# Reading the interface of a beta-lactamase minibinder

Our starting design is a helical minibinder of 90 residues. It lays its fourth helix across a mostly helical surface of a Campylobacteraceae beta-lactamase, with helices 2 and 3 touching the edges of the site.

The target: MKKITKILVFSIPIFFLGCTAQNQGVKPSATTQSGKQDSQIVQKATTNLAQICDGLSIADCAYKGDKFYNQGDFRSAIYAYDTNCARQDVNSCLKMAKMFEKGEGVSVSKAAALDIYERACYSGNTPSCKDMQRLQK

The starting binder: MVEELRRRAREAFERLGGVERQLRKVYEYYVEEGPRPSPEVERNLRALVEILEHLAAGRPRDERVERLLRQLAAAELAAVASRRVREALA

Predicted structure:
């Protein structure tokens, strides 16, 4: 629980502003070269994680995220869930909260999980209220 | 247009003698932090104004106000969760 960075409080919400669009004169992002080779299928499948769900409906992106998750590719899964969560798919937000509890794709953070569950509870997701209470113990 | 909505929200907020923590956090984000105007920001700020003016008029929360509160909470959930993930991945 210690070392909760206040960066989120200080930072402008990235979801609303497209923080990457305000990079200091960086060209359109396709220039970032995880030029990792096609030699590893998993890395090729995740080469541009920010675009993992481009053109996909919320349902298709959720299915894709679940497939990555079940394969143990937690980094790809969390990018898919983040994309869906940014589109206000509550279930995808909650999946990220559980990944914070377990340290899947991200370091364990009970505080981040609790923050997500609390907000979901207030938005009307009753199961999240139980998860919030469980973590507050 | 956004600035007029913020002025109305601020005026109504000041008339209220205290709001629940969730509503106060939403107010702080949309009125004090002031995200860049967009159709989504304007839509949510209108919802906030409607809630605050309803309550400031001494009217009890009804189903319409509850629906607007849920709308704003869902938007804030998405913003918080994405911020937590982006921070953790950086």
């Amino acid at each position: 629980m210690k070392k909760i960075t206040k960066i989120l409080v200080f930072s402008i919400p990235i979801f609303f502003l497209g923080c990457t669009a305000q990079n200091q004169g960086v060209k359109p992002s396709a220039t970032t070269q995880s030029g990792k080779q096609d030699s590893q299928i998993v890395q090729k499948a995740t080469t541009n994680l920010a675009q993992i769900c481009d053109g996909l409906s919320i349902a298709d992106c959720a299915y894709k995220g679940d497939k990555f998750y079940n394969q143990g590719d937690f980094r790809s899964a969390i990018y898919a869930y983040d994309t869906n969560c940014a589109r206000q798919d509550v279930n995808s937000c909650l999946k990220m909260a559980k990944m914070f509890e377990k340290g899947e794709g991200v370091s364990v953070s009970k505080a981040a999980a609790l923050d997500i569950y609390e907000r979901a509870c207030y938005s009307g997701n009753t199961p999240s209220c139980k998860d919030m209470q469980r973590l507050q113990k | 247009m956004v600035e007029e909505l913020r002025r109305r929200a601020r005026e109504a907020f000041e008339r209220l003698g205290g709001v629940e923590r969730q509503l106060r956090k939403v107010y702080e984000y949309y009125v004090e932090e002031g995200p860049r105007p967009s159709p989504e920001v304007e839509r949510n700020l209108r919802a906030l104004v409607e809630i605050l003016e309803h309550l400031a008029a001494g009217r009890p929360r009804d189903e319409r106000v509850e629906r607007l509160l849920r709308q704003l909470a869902a938007a804030e959930l998405a913003a918080v969760a994405s911020r937590r993930v982006r921070e953790a991945l950086a």

Every structure and outcome here comes from computational prediction, and none has been tested in the laboratory.

On helix 4, binder L77, A81 and V85 meet largely nonpolar target side chains, while binder E76 and R84 form salt bridges with target R119 and D115. Mutations are always in the binder, and each mutant is compared with the template, meaning the best design so far.

## Helix 2 and the middle of helix 4

Assume R21H is introduced. Is binding predicted to drop? No, it is predicted to stay level. On helix 2, arginine forms a salt bridge with target E118, which the shorter, mostly neutral histidine only brushes. That bridge seems dispensable.

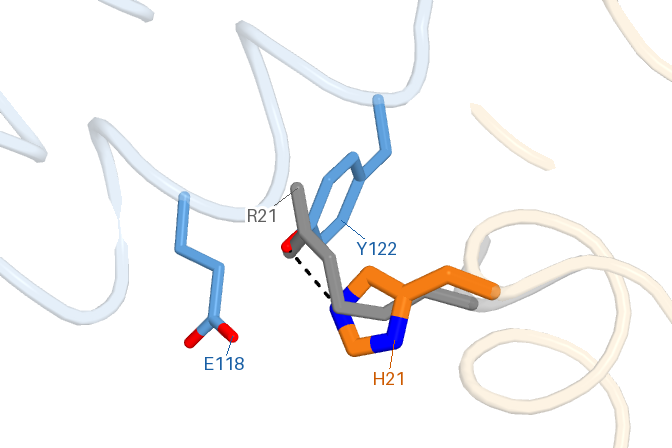
R21H near target E118 and Y122, with the old side chain gray, the new one orange and target residues blue. Only one of the repeated predictions is pictured each time, with dashes for its possible hydrogen bonds; some don't hold up in repeat predictions, and the text doesn't count them.

Do A75W and A81I together make the modelled association less stable? Yes, far less. On helix 4, A75 grazes target Q88 and A81 rests against target I116, but the mutant cannot be placed on the target with confidence. Extra bulk may keep the helix from seating, though we cannot say which mutation is responsible.

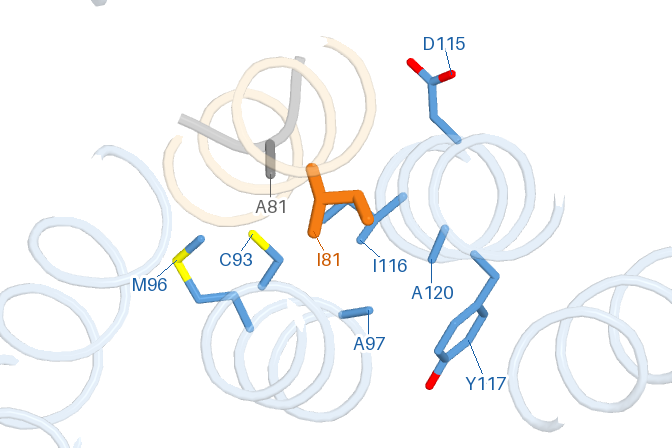
A81I laid onto the template's pose, near target M96, I116 and A120.

True or false: A74S is expected to cost the binder some binding. False; predicted binding is retained. Alanine and serine alike lie at the fringe of target Q88 and S123, and the added hydroxyl finds no steady partner.

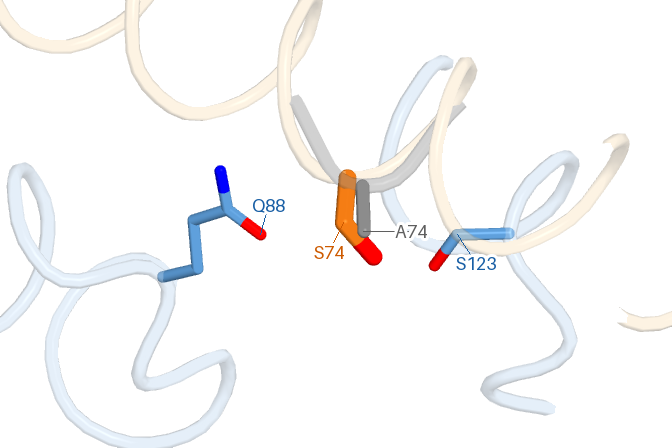
A74S beside target Q88 and S123.

Suppose we make L23I. Is binding predicted to drop? No, it is predicted to rise, and this mutant becomes the template. Neither side chain at this helix 2 position keeps contact with the target, so the contacts do not explain the gain. An effect on the binder's own packing is one possibility.

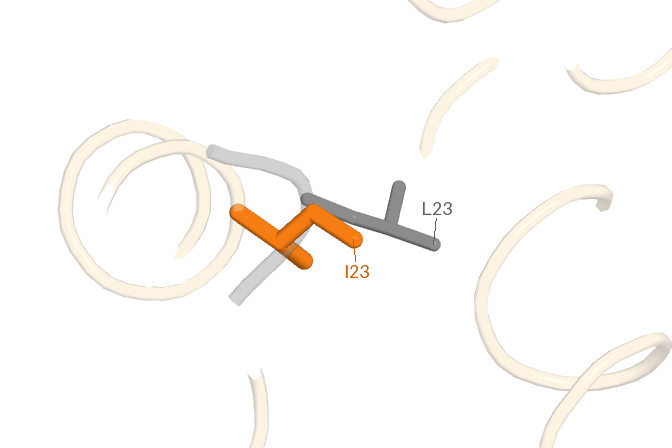
L23I, with no target residue close enough to be drawn.

## Along the face of helix 4

Does S82Y make the modelled complex less stable? Yes, it does. The binder's serine hydrogen-bonds to target D82, whereas tyrosine hardly reaches that residue, and a new contact between binder R84 and target A111 does not compensate. The long ring probably fits poorly where a small side chain sat.

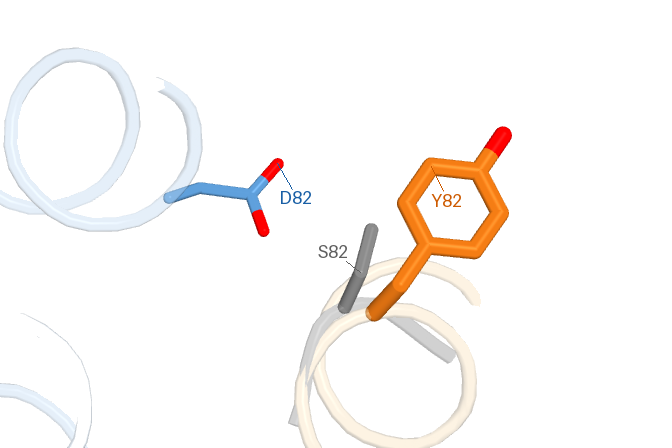
S82Y beside target D82.

True or false: V85M would lose some predicted binding. False; it holds about steady. Valine touches target I78, D82, M96 and F100, and methionine trades F100 for Y79. The pose shifts, bringing binder A78 against target C85 and binder A81 against target M96. This patch appears to accommodate a flexible nonpolar chain without rewarding it.

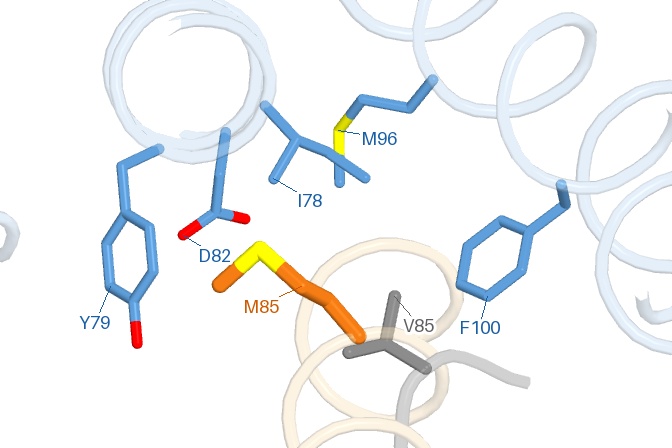
V85M among target I78, Y79, D82, M96 and F100.

Assume R84N is introduced. Is binding predicted to fall? No, it should stay level. Asparagine keeps arginine's contacts with target F100 and A112 and replaces the salt bridge to target D115 with a hydrogen bond. A neutral polar partner seems to be enough.

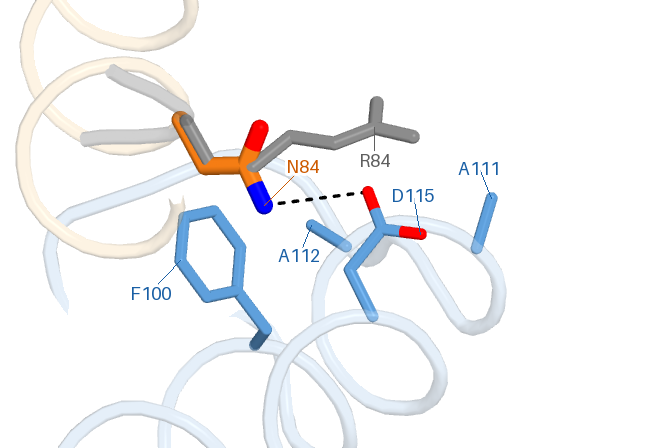
R84N near target F100, A112 and D115.

Does L77A destabilize the predicted association? Yes, severely. Leucine nestles among target V90, C93, I116, R119 and A120, and alanine retains only R119. The pose shifts and picks up other contacts, including a salt bridge from binder R86 to target D82, but these apparently cannot make up for an emptied hydrophobic pocket.

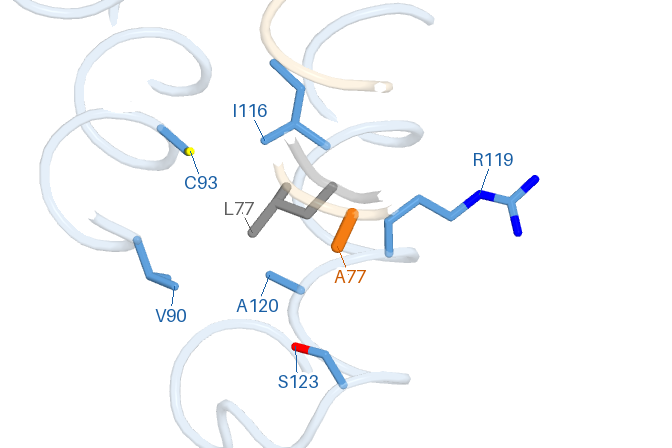
L77A among target V90, C93, I116, R119 and A120.

True or false: A78E costs the binder some computed binding. False; binding is predicted to be retained. Glutamate keeps alanine's contact with target A86 and reaches target Q88, forming a hydrogen bond. The cost of drawing a charged group out of water may cancel that benefit.

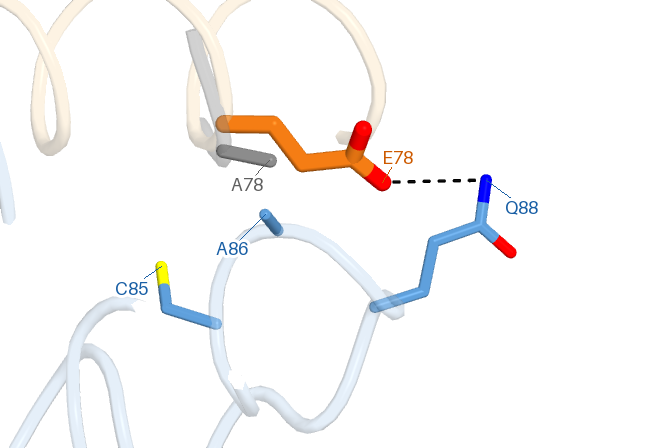
A78E beside target A86 and Q88.

Suppose L77W and V85W arrive together. Is binding predicted to drop? Yes, steeply. W77 leaves the leucine's pocket and lies against target E118 and R119. W85 touches a broad stretch of the target, including M96, F100 and I116, and hydrogen-bonds to target D82. Meanwhile the pose shifts, and binder A73 loses target Y122 and S123. The rings probably displace the helix, although their separate effects are unknown.

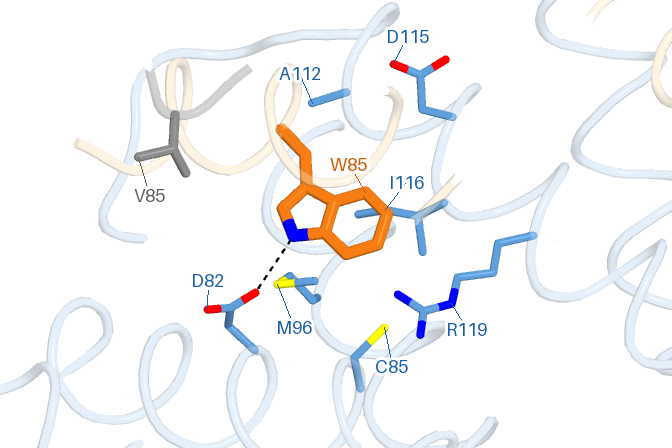
V85W near target D82, C85, M96 and I116.

## Around target Q88

Does E40Q make the modelled association less stable? No, stability is about the same. This helix 3 glutamate hydrogen-bonds to target Q88 in the starting model but only skims it in the current template, as does glutamine. Its charge seems to matter little.

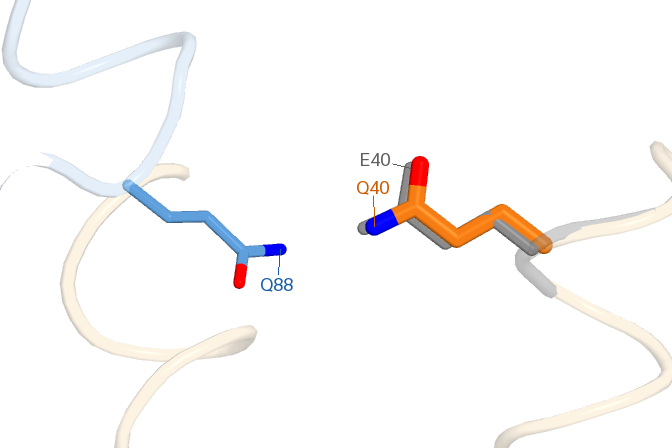
E40Q near target Q88.

True or false: A78I would cost some predicted binding. False; the prediction improves, and we carry A78I forward alongside L23I. Isoleucine extends alanine's contact with target A86 to Q88, even as binder S82 loses its hydrogen bond to target D82. Glutamate reaches the same two residues without a gain, which suggests that this spot prefers nonpolar cover.

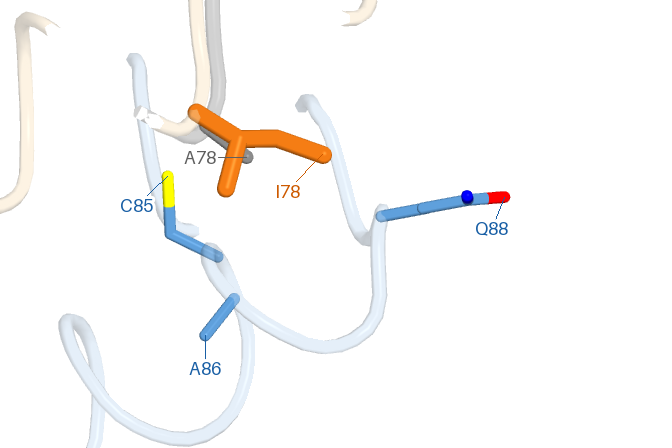
A78I beside target C85, A86 and Q88.

## The side facing target D115 to R119

Assume V80W and A88N are introduced together. Is binding predicted to drop? Yes, sharply. On helix 4, V80 lies against target D115 and R119, and A88 against target F100 and V106. The mutant yields no reliable placement. Crowding by tryptophan and a polar amide on a greasy patch are both plausible causes, and we cannot separate them.

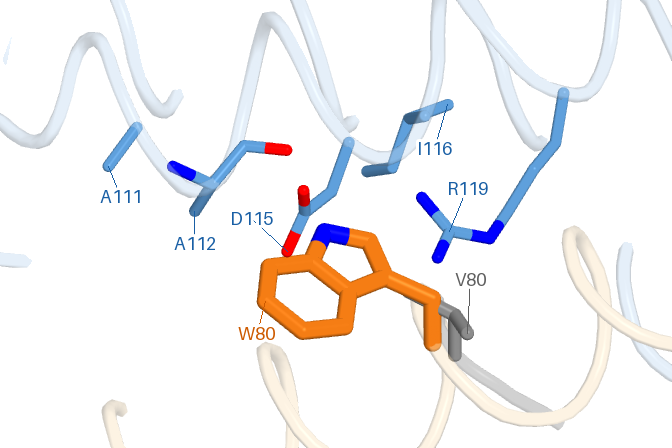
V80W laid onto the template's pose, near target D115, I116 and R119.

Does E76W make the predicted complex less stable? Yes, much less. Glutamate both leans on target R119 and forms a salt bridge with it. Tryptophan keeps only the packing, and binder R70 loses contact with target S123. Charge and size change at once here, but that second loss suggests the bulky ring disturbs how the helix sits.

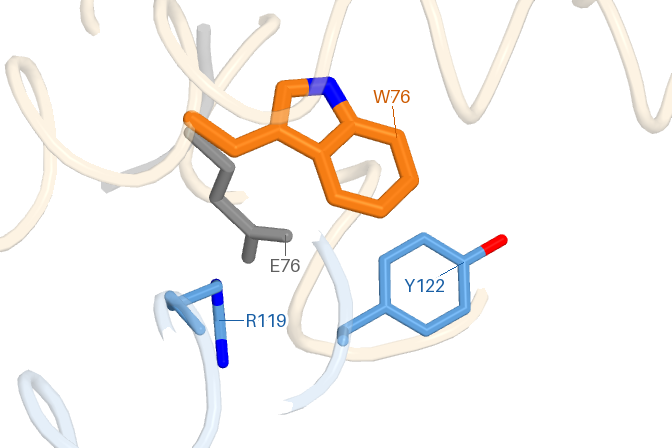
E76W beside target R119 and Y122.

True or false: R21Q gives up some modelled binding. False; it is predicted to hold. Glutamine makes no lasting target contact, but binder K25 takes over the salt bridge with target E118. As with histidine, the design seems able to manage without this arginine.

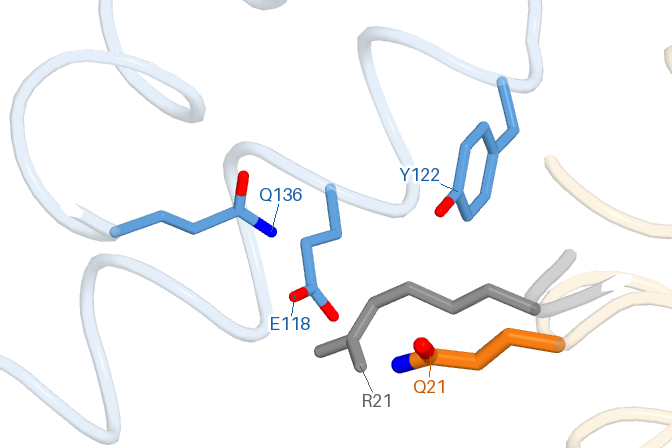
R21Q near target E118, Y122 and Q136.

Suppose we make E76V. Is binding predicted to drop? No, it is predicted to rise, and E76V joins the template. Valine gives up the salt bridge but still lies against target R119. Elsewhere, binder S82 regains its hydrogen bond, binder R21 settles against target E118, and binder R84 against target D115, which binder V80 leaves. Since valine and tryptophan both remove the charge, bulk is the likelier problem with tryptophan. A compact nonpolar group may suit the hydrocarbon stem of R119.

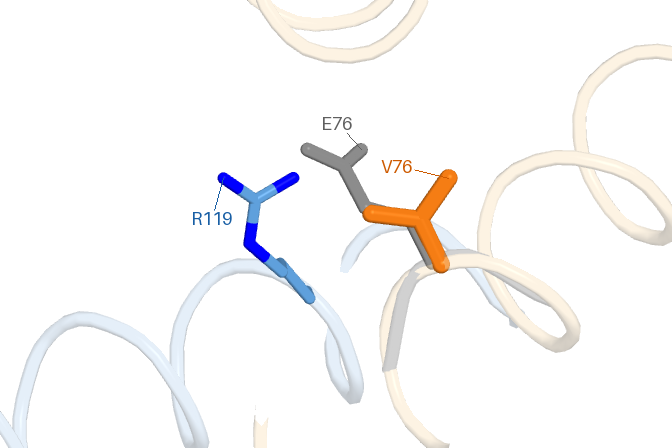
E76V beside target R119.

## Positions 74 and 85 on helix 4

Do A74L and V85L together make the modelled association less stable? No, it becomes more stable, and both are kept. L74 lightly touches target Q88 and V90 as well as S123, the only residue alanine reaches in the template. L85 keeps target I78 and M96 and exchanges F100 for D82.

Binder K25, V80 and A81 gain contacts with target E118, D115 and M96, respectively. Binder S82 and R86 lose their polar links to target D82, and binder L89 leaves target V106. Better overall nonpolar fit may outweigh those losses, but neither leucine can be credited alone.

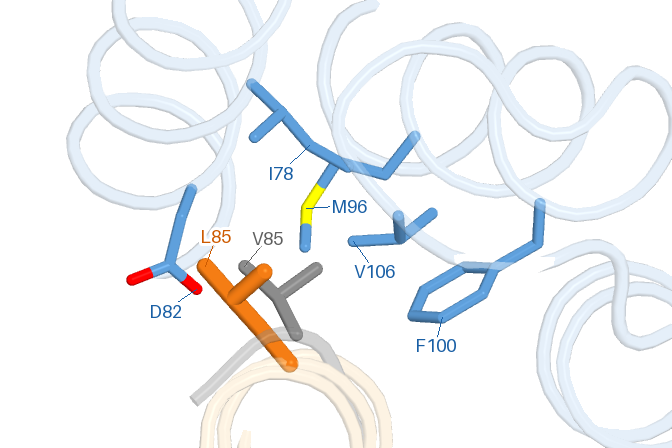
V85L among target I78, D82, M96 and F100.

## What this target wants

The best design combines L23I, A74L, E76V, A78I and V85L. Its predicted binding is far better than the start's, and its interface is modelled with confidence.

Its sequence: MVEELRRRAREAFERLGGVERQIRKVYEYYVEEGPRPSPEVERNLRALVEILEHLAAGRPRDERVERLLRQLALAVLIAVASRRLREALA

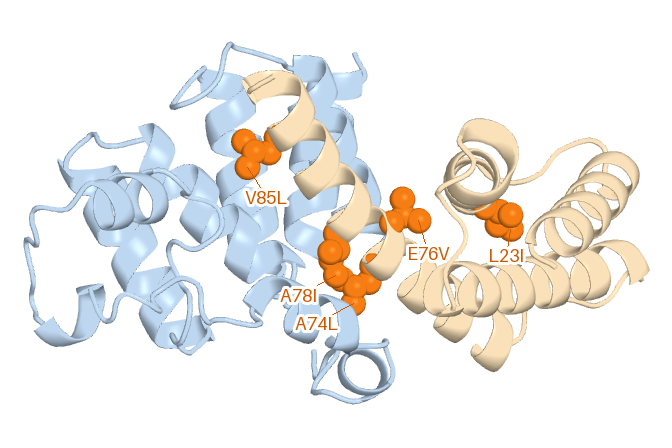
The final complex, with the target pale blue, the binder pale orange and the side chains that differ from the start as orange spheres.

The predictions favor a binder whose helix 4 presents a closely fitting nonpolar face. Leucine at binder position 77, filling the pocket of target V90, C93, I116, R119 and A120, is the clearest anchor. Around it, they favor valine at 76 against target R119, isoleucine at 78 over target A86 and Q88, and a medium-sized aliphatic residue at 85 against target I78 and M96. Leucine at 85 is supported only in combination with leucine at 74, and isoleucine at 23 helps without touching the target.

Binder V80, A81 and A88 are best left compact and nonpolar, though the evidence comes only from paired mutations. Charge appears optional at binder positions 21, 40 and 84, where neutral polar residues do about as well.

The changes to avoid are shrinking L77 and crowding helix 4 with large aromatic rings. Tryptophan at 76 and tyrosine at 82 each lower predicted binding, and every pair containing a tryptophan fares far worse than its template.